# Fitting a nanobody to a hydrophobic site on FabZ

A hydrophobic surface poses a problem of shape. Many side chains can shield it from water, but they must nest together without leaving gaps or stranding a charge. Here that surface is built from helices, strands and loops of 3-hydroxyacyl-[acyl-carrier-protein] dehydratase FabZ from Planctomycetaceae, and the binder is a nanobody (VHH). All structures and binding effects are model predictions, so experiments might show something different.

Target sequence: MDQEQIKECIPHRDPFLWIDEVLELSENNIHATTYINPDLPVFQGHYPDFPIMPGVLQIEMALQAGAILISRKHALEADKVPVATRINNVKFKHMVRPGDTANVYVEVTERLKDTFYMTGKIVVDGQTCTRLDFAATATDSPG

Starting nanobody: QVQLQESGGGLVQAGGSLRLSCAASGNTFSVYVTGWYRQAPGKEREFVAAILERILGIYADSVKGRFTISRDNAKNTVYLQMNSLKPEDTAVYYCASLLLGYWGQGTQVTVSS

Folding the sequences together gives this model.
Amino acid sequence: MDQEQIKECIPHRDPFLWIDEVLELSENNIHATTYINPDLPVFQGHYPDFPIMPGVLQIEMALQAGAILISRKHALEADKVPVATRINNVKFKHMVRPGDTANVYVEVTERLKDTFYMTGKIVVDGQTCTRLDFAATATDSPG
Amino acid sequence: QVQLQESGGGLVQAGGSLRLSCAASGNTFSVYVTGWYRQAPGKEREFVAAILERILGIYADSVKGRFTISRDNAKNTVYLQMNSLKPEDTAVYYCASLLLGYWGQGTQVTVSS
């Protein structure tokens, strides 16, 4: 799944679209990637002498991957989109740096009506850098 | 160029409340993925809270249940409501547009015992 197909699944657009490609997509699992471009504006401020990808943006990568999975594999009512409503158990184990390719894995662990419970992780070079639990709820598309 | 301006800091007694504001000028993405950080004298800048999407707040453990982050897109402004303040919350508070890589100048919060 390339960026054009990704844009059909979620409303996010540059500069807020963090998923470059989906490598694997099944009923309850997604494997996506994003290149951590050294030229990203975030690195001018976080941190000028020690660029690292902020944990908050890593969380956003997982949320977008989860939204793609829900959109493609878990039928939603017309005009509804998945919106993240809850995040818990976030753990940052290793830094994600400019030049890394982030492997984003999300699994749907349970669905209750329009709410999806998921686990996510960011993996670089075989090491889990970040893991989290989160929930998304299908809601009317924001205007 | 984007500018971020914090306001709402000041001196407050322990147990009190303050609301910080982060007003942004420039483009409409200025308040997307906005975080609050703080730095006490002699310490490293540390994460406090961030807002993702319209309503999803992420908080450091030390402030969960006491602080609430919110955003008003029409005013291009992010707020940090700080309740049940403690002396250890004393710091300069900075807002950051993490998407665009900009920091504000900071606002001092001092919590007296």

Numbering runs sequentially along each chain, with no antibody scheme. Every change is made in the binder, and each candidate is compared with the baseline, the best design so far.

At the outset, the binder's CDR1 and CDR3 loops cover target Pro15 and Phe16. CDR2 lies across target Val56 and Ile59 and reaches the strand around Ala84 to Ile87.

## CDR3 and CDR2 across the site

The first candidate has valine in place of Leu99 and isoleucine in place of Gly101, both in CDR3. Computed binding goes down sharply. Leu99 normally rests on target Pro15 and Phe16, while Gly101 grazes the target's Pro41 to Gly45 stretch. A branched side chain might crowd that stretch, but the candidate has no reliable pose in which to check.

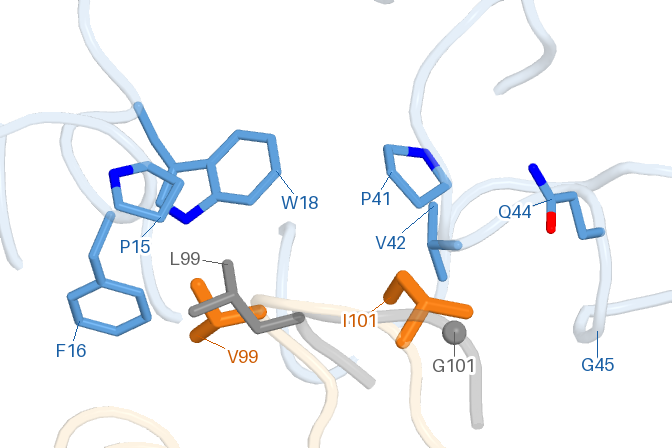
Valine in place of Leu99 and isoleucine in place of Gly101 near target Pro15, Phe16 and Pro41, with old side chains gray, new ones orange and target residues blue. The close-ups each come from a single predicted structure, whose polar contacts are dashed; the description keeps to bonds found in a majority of the models.

In CDR2, isoleucine in place of Leu52 with glycine in place of Glu53 is predicted to impair binding severely, leaving the pose uncertain. Leu52 covers target Val56 and Ile59, and isoleucine, which branches nearer the backbone, may fit them differently. Glycine removes a negative charge near target Glu60, but also gives up the side chain that hydrogen-bonds to target His12.

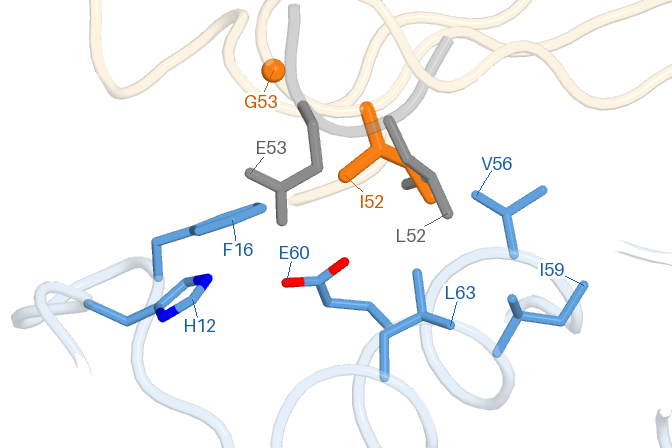
Isoleucine in place of Leu52 and glycine in place of Glu53, laid onto the baseline pose near target His12, Val56, Ile59 and Glu60.

With isoleucine in place of Leu56 in CDR2 and valine in place of Leu100 in CDR3, computed binding goes down. Leu56 lies along the target from Ala84 to Ile87, whereas isoleucine keeps Ala84 and Ile87 but misses Thr85 and Arg86. Position 100 only skims target Pro41 and its neighbors either way, so thinner coverage of the strand is a plausible cause.

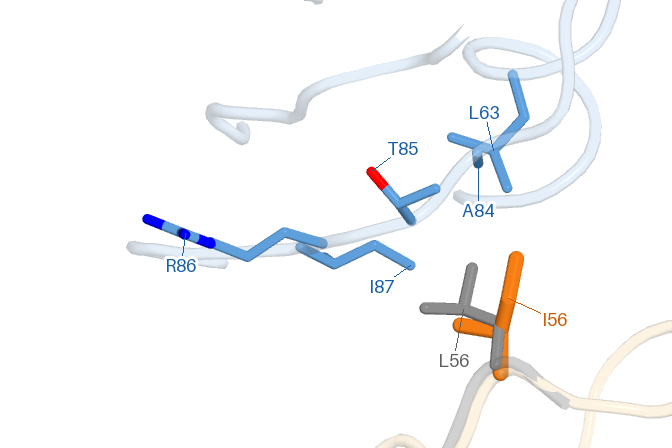
Isoleucine in place of Leu56, beside target Ala84, Thr85, Arg86 and Ile87.

Next come tyrosine in place of Glu53 and leucine in place of Ile58, both in CDR2, a pair predicted to impair binding. Tyrosine looks attractive, since it still hydrogen-bonds to target His12, leans against it and brings no charge near Glu60. Leu58, however, trades target Ile87 for Val56, while binder Phe47 and Leu98 lose their contact with Val56. Those losses may outweigh the local gain.

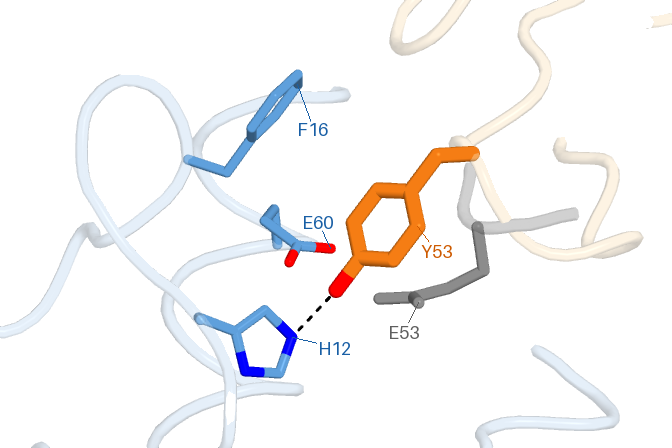
Tyrosine in place of Glu53, with target His12, Phe16 and Glu60.

## Around target Val56 and the neighboring strand

Arginine in place of Leu98 and aspartate in place of Gly101 put charges into CDR3. Computed binding goes down steeply, and the binder cannot be placed with confidence. Leu98 helps cover target Val56, which offers nothing to compensate a charge stripped of its water. Aspartate also adds bulk where glycine just brushes the target, so either change could be responsible.

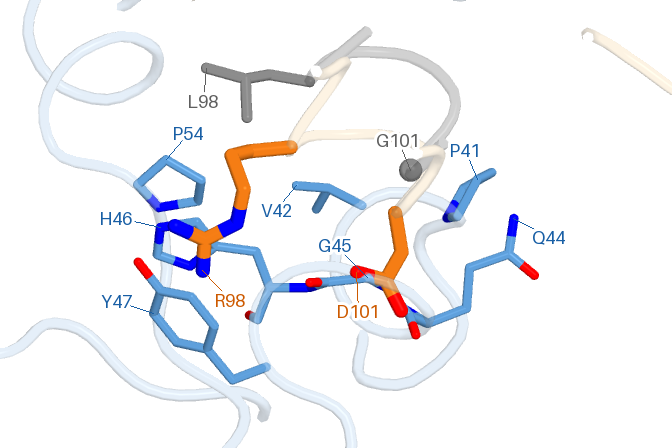
Arginine in place of Leu98 and aspartate in place of Gly101, overlaid on the baseline pose near target Pro41, Gly45 and Tyr47.

The following candidate carries arginine in place of Leu56 and glycine in place of Leu100. It is predicted to impair binding greatly and yields no dependable pose. The stretch that Leu56 covers includes target Arg86, so another positive charge may be unwelcome there. Leu100 has little target contact to lose, though glycine could loosen CDR3.

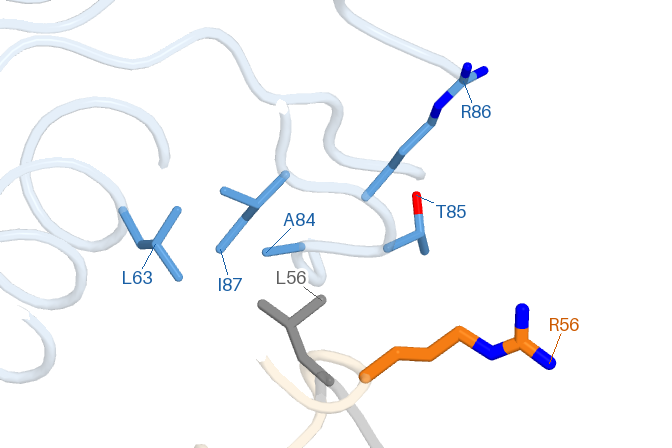
Arginine in place of Leu56, laid onto the baseline pose beside target Ala84 to Ile87.

Computed binding also goes far down with isoleucine in place of both Val33 in CDR1 and Leu52 in CDR2. Val33 sits against target Phe16 and Leu57, near the Val56 and Ile59 surface that Leu52 covers. Both changes preserve hydrophobicity, which suggests a problem of size or branching, although the pose is too uncertain to show a clash.

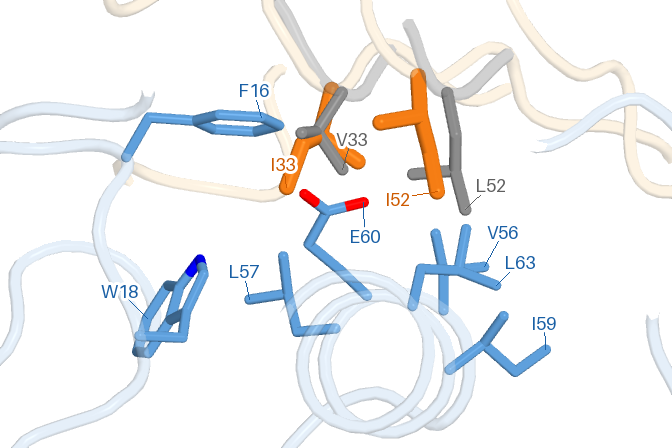
Isoleucine in place of Val33 and Leu52, overlaid on the baseline pose near target Phe16, Val56, Leu57 and Ile59.

Asparagine in place of Leu56, together with phenylalanine in place of Leu99, is predicted to impair binding. Asn56 stays against target Arg86 and hydrogen-bonds to the Ile87 backbone, but covers less of the strand. Phe99 keeps target Phe16, leaves Pro15 and reaches Trp18, Leu57 and Glu60. Binder Arg45, Arg54 and Ile55 also gain contacts, with target Tyr47, Val83 and Thr85 respectively. New contacts evidently need not repay the loss of old ones.

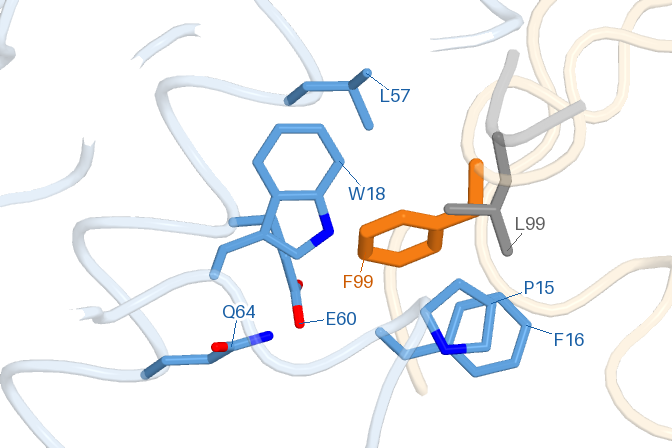
Phenylalanine in place of Leu99, among target Pro15, Phe16, Trp18, Leu57 and Glu60.

## The length of CDR2 and the rim of CDR3

With glycine in place of Ala50 and leucine in place of Arg54, both in CDR2, computed binding goes down heavily and no trustworthy pose emerges. Ala50 sets its methyl group against target Val56, so glycine may leave a gap. Arg54 only grazes target Pro142, a contact that says little about whether its replacement matters.

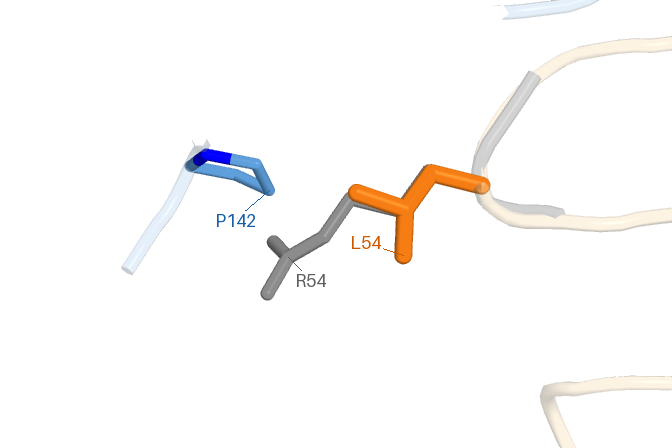
Leucine in place of Arg54, near target Pro142.

Isoleucine in place of Leu52 returns, now with leucine in place of Gly101, and a large drop in computed binding follows. Again the pose is unresolved. The pair reshapes the side chain over target Val56 and Ile59 and adds bulk beside target Pro41 to Gly45. Both positions have featured in earlier losses, so neither can be singled out.

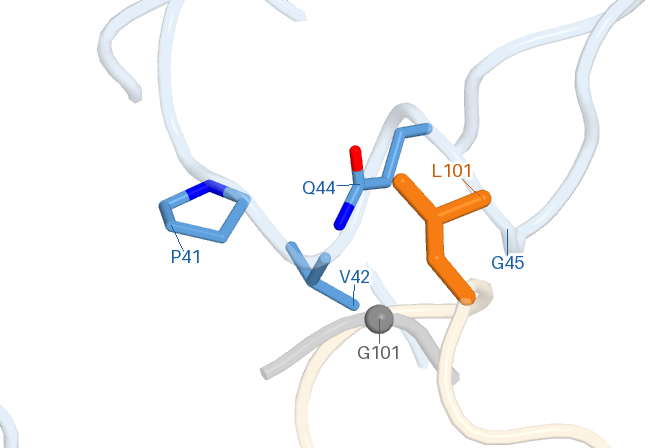
Leucine in place of Gly101, laid onto the baseline pose beside target Pro41, Val42, Gln44 and Gly45.

Proline in place of Leu52 and glutamate in place of Arg54 are predicted to impair binding drastically, with no credible placement of the binder. Proline lacks leucine's reach toward target Val56 and Ile59, and its ring constrains the backbone. Glutamate reverses a charge near target Pro142, right beside the binder's own acidic Glu53. Either could disturb CDR2.

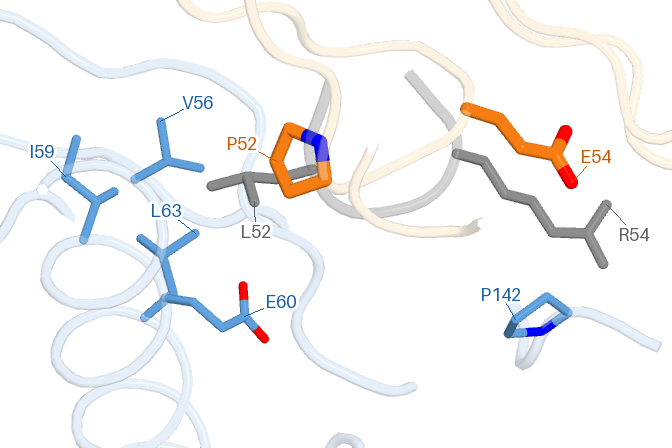
Proline in place of Leu52 and glutamate in place of Arg54, overlaid on the baseline pose with target Val56, Ile59 and Pro142.

For arginine in place of Ile58 with phenylalanine in place of Gly101, computed binding goes down by a wide margin. Ile58 nestles against target Ile59 and Ile87, a nonpolar setting that probably suits a charge poorly. Phenylalanine also demands room at the CDR3 rim. Without a reliable pose, both explanations remain open.

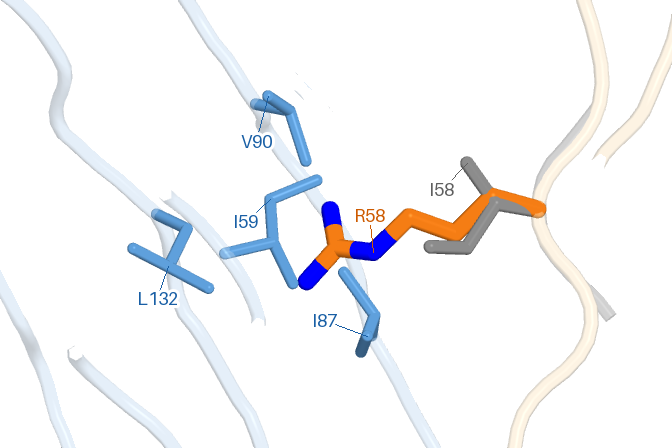
Arginine in place of Ile58, laid onto the baseline pose near target Ile59, Ile87, Val90 and Leu132.

## The loops near target Pro15, Phe16 and Glu60

Valine in place of Leu99, this time with phenylalanine in place of Leu100, is predicted to improve binding. Val99 keeps the contact with target Pro15 and Phe16. Position 100, which only skimmed target Pro41 and Gln44, now lays an aromatic ring against Pro15 and Phe16 as well. The smaller neighbor may make room for that ring, though the credit belongs to the pair. Both changes enter the baseline, and Gly101's replacement becomes the likelier culprit in the first candidate.

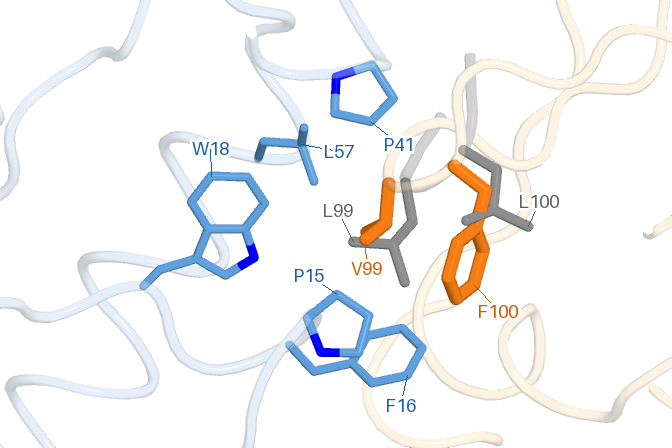
Valine in place of Leu99 and phenylalanine in place of Leu100, near target Pro15, Phe16 and Pro41.

On this baseline, leucine in place of Glu53 and tyrosine in place of Gly101 send computed binding far down and leave the pose in doubt. Leucine removes the like charge near target Glu60, which might be expected to help. Tyrosine, however, puts a large ring where glycine lightly meets target Pro41 and Val42. Every replacement of Gly101 so far accompanies a large loss, hinting that this spot needs glycine's small size or flexibility.

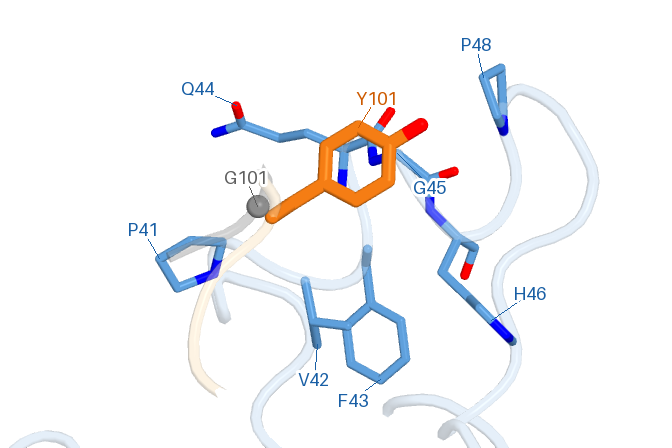
Tyrosine in place of Gly101, overlaid on the baseline pose beside target Pro41 to His46.

Phenylalanine in place of Tyr32 in CDR1, with glycine in place of Phe100, leaves computed binding about level. Phe32 meets target Phe16 as tyrosine does, while Gly100 gives up Pro15 and Phe16 and merely brushes Pro41. Binder Leu56 loses target Thr85, but binder Val33 and Glu53 gain contact with target Phe16 and Glu60 respectively, and binder Tyr37 hydrogen-bonds to target His46. These gains may offset the missing ring, which appears dispensable in this setting. The baseline stays.

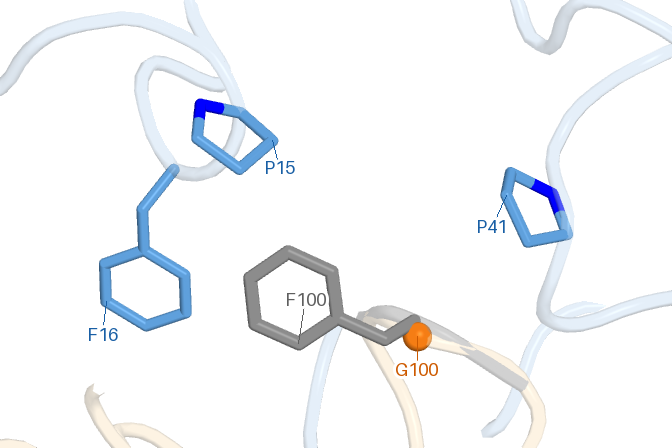
Glycine in place of Phe100, with target Pro15, Phe16 and Pro41.

## CDR2 and CDR1 beside the target helix

Combining valine in place of Leu52 with tyrosine in place of Ile58 is predicted to impair binding. The shorter Val52 loses target Val56 and only grazes Ile59, Glu60 and Leu63. Tyr58 keeps target Ile59 and trades Ile87 for Val56, Val90 and Phe92, while binder Glu53 gains target Leu63. The ring's wider reach apparently cannot make up for the hold lost at position 52 or on Ile87.

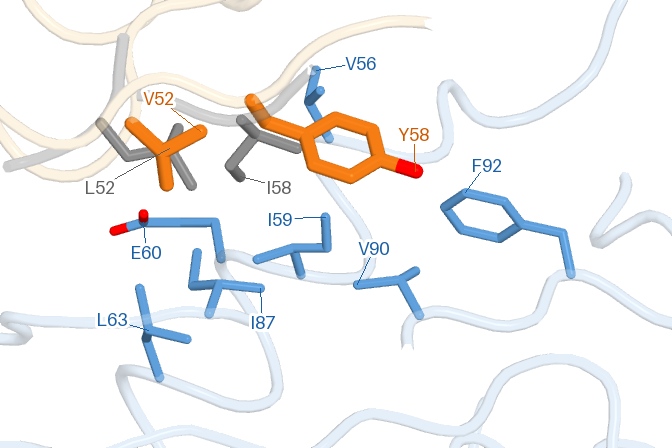
Valine in place of Leu52 and tyrosine in place of Ile58, among target Val56, Ile59, Ile87, Val90 and Phe92.

With tryptophan in place of Phe29 and glycine in place of Val33, both in CDR1, computed binding goes up. In the baseline, Phe29 touches target Phe16 and Val33 touches target Leu57, yet neither replacement makes a lasting contact. Instead, the pose shifts. Binder Leu52 leaves target Ile59 and gains Phe16, while binder Arg54 settles against target Val83 and forms a backbone-to-backbone hydrogen bond with Ala84. Binder Glu53 no longer has its charge close to target Glu60, and binder Tyr37 loses target His46. The benefit probably comes from this reseating, though which change drives it is unknown. Both are kept.

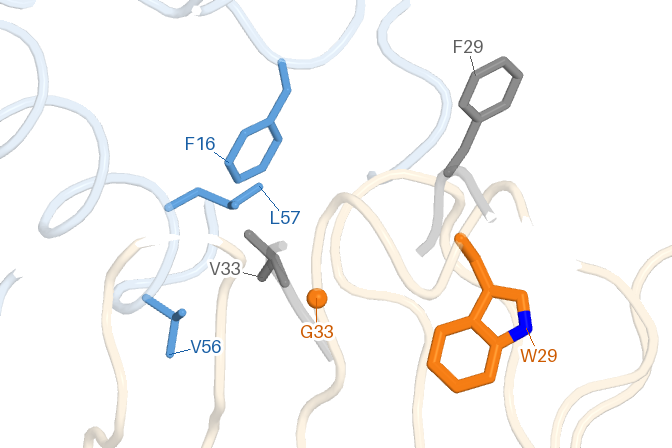
Tryptophan in place of Phe29 and glycine in place of Val33, with target Phe16, Val56 and Leu57.

## What the site asks of a binder

This last candidate is the best overall, differing from the start by Trp29, Gly33, Val99 and Phe100. Its computed binding is far above that of the starting design, and its interface is predicted with confidence.

Final nanobody: QVQLQESGGGLVQAGGSLRLSCAASGNTWSVYGTGWYRQAPGKEREFVAAILERILGIYADSVKGRFTISRDNAKNTVYLQMNSLKPEDTAVYYCASLVFGYWGQGTQVTVSS

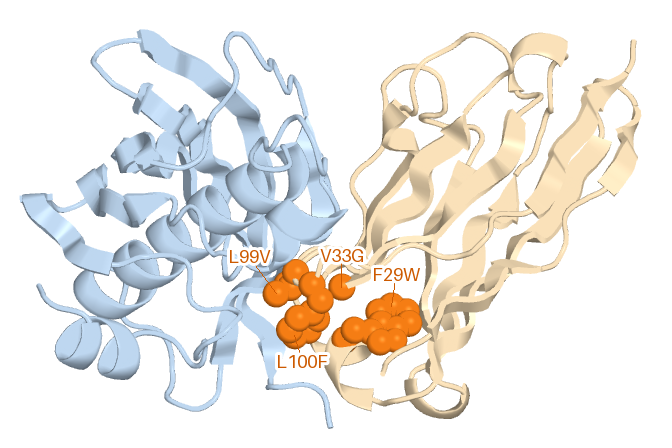
The whole final complex, with the target pale blue, the binder pale orange and side chains that differ from the start as orange spheres.

The predictions favor a closely fitted nonpolar cover for target Val56, supplied by binder Phe47, Ala50, Leu52, Ile58 and Leu98, with Ile55 and Ile58 extending it over target Ile59. Target Pro15 and Phe16 suit an aromatic ring at binder position 32 and a compact hydrophobic residue at 99. Phe100 makes no steady contact in the final pose, so its role is less certain.

At the edges, the favored hydrogen bonds use the target's backbone. Binder Arg54 and Leu56 bond to target Ala84 through their own backbones while resting against Val83, and binder Val99 bonds likewise to target Val42. Framework Trp103 bonds to the backbone of target Gly45 and lies against Tyr47.

The predictions also favor retaining leucine at binder positions 52 and 56, isoleucine at 58 and glycine at 101. They argue against charges at 56, 58 or 98 and against assuming that one hydrophobic shape can stand in for another. Because every change is tested in a pair, these are recurring patterns rather than isolated effects. Throughout, the way the whole binder sits appears to matter more than how much any single side chain touches.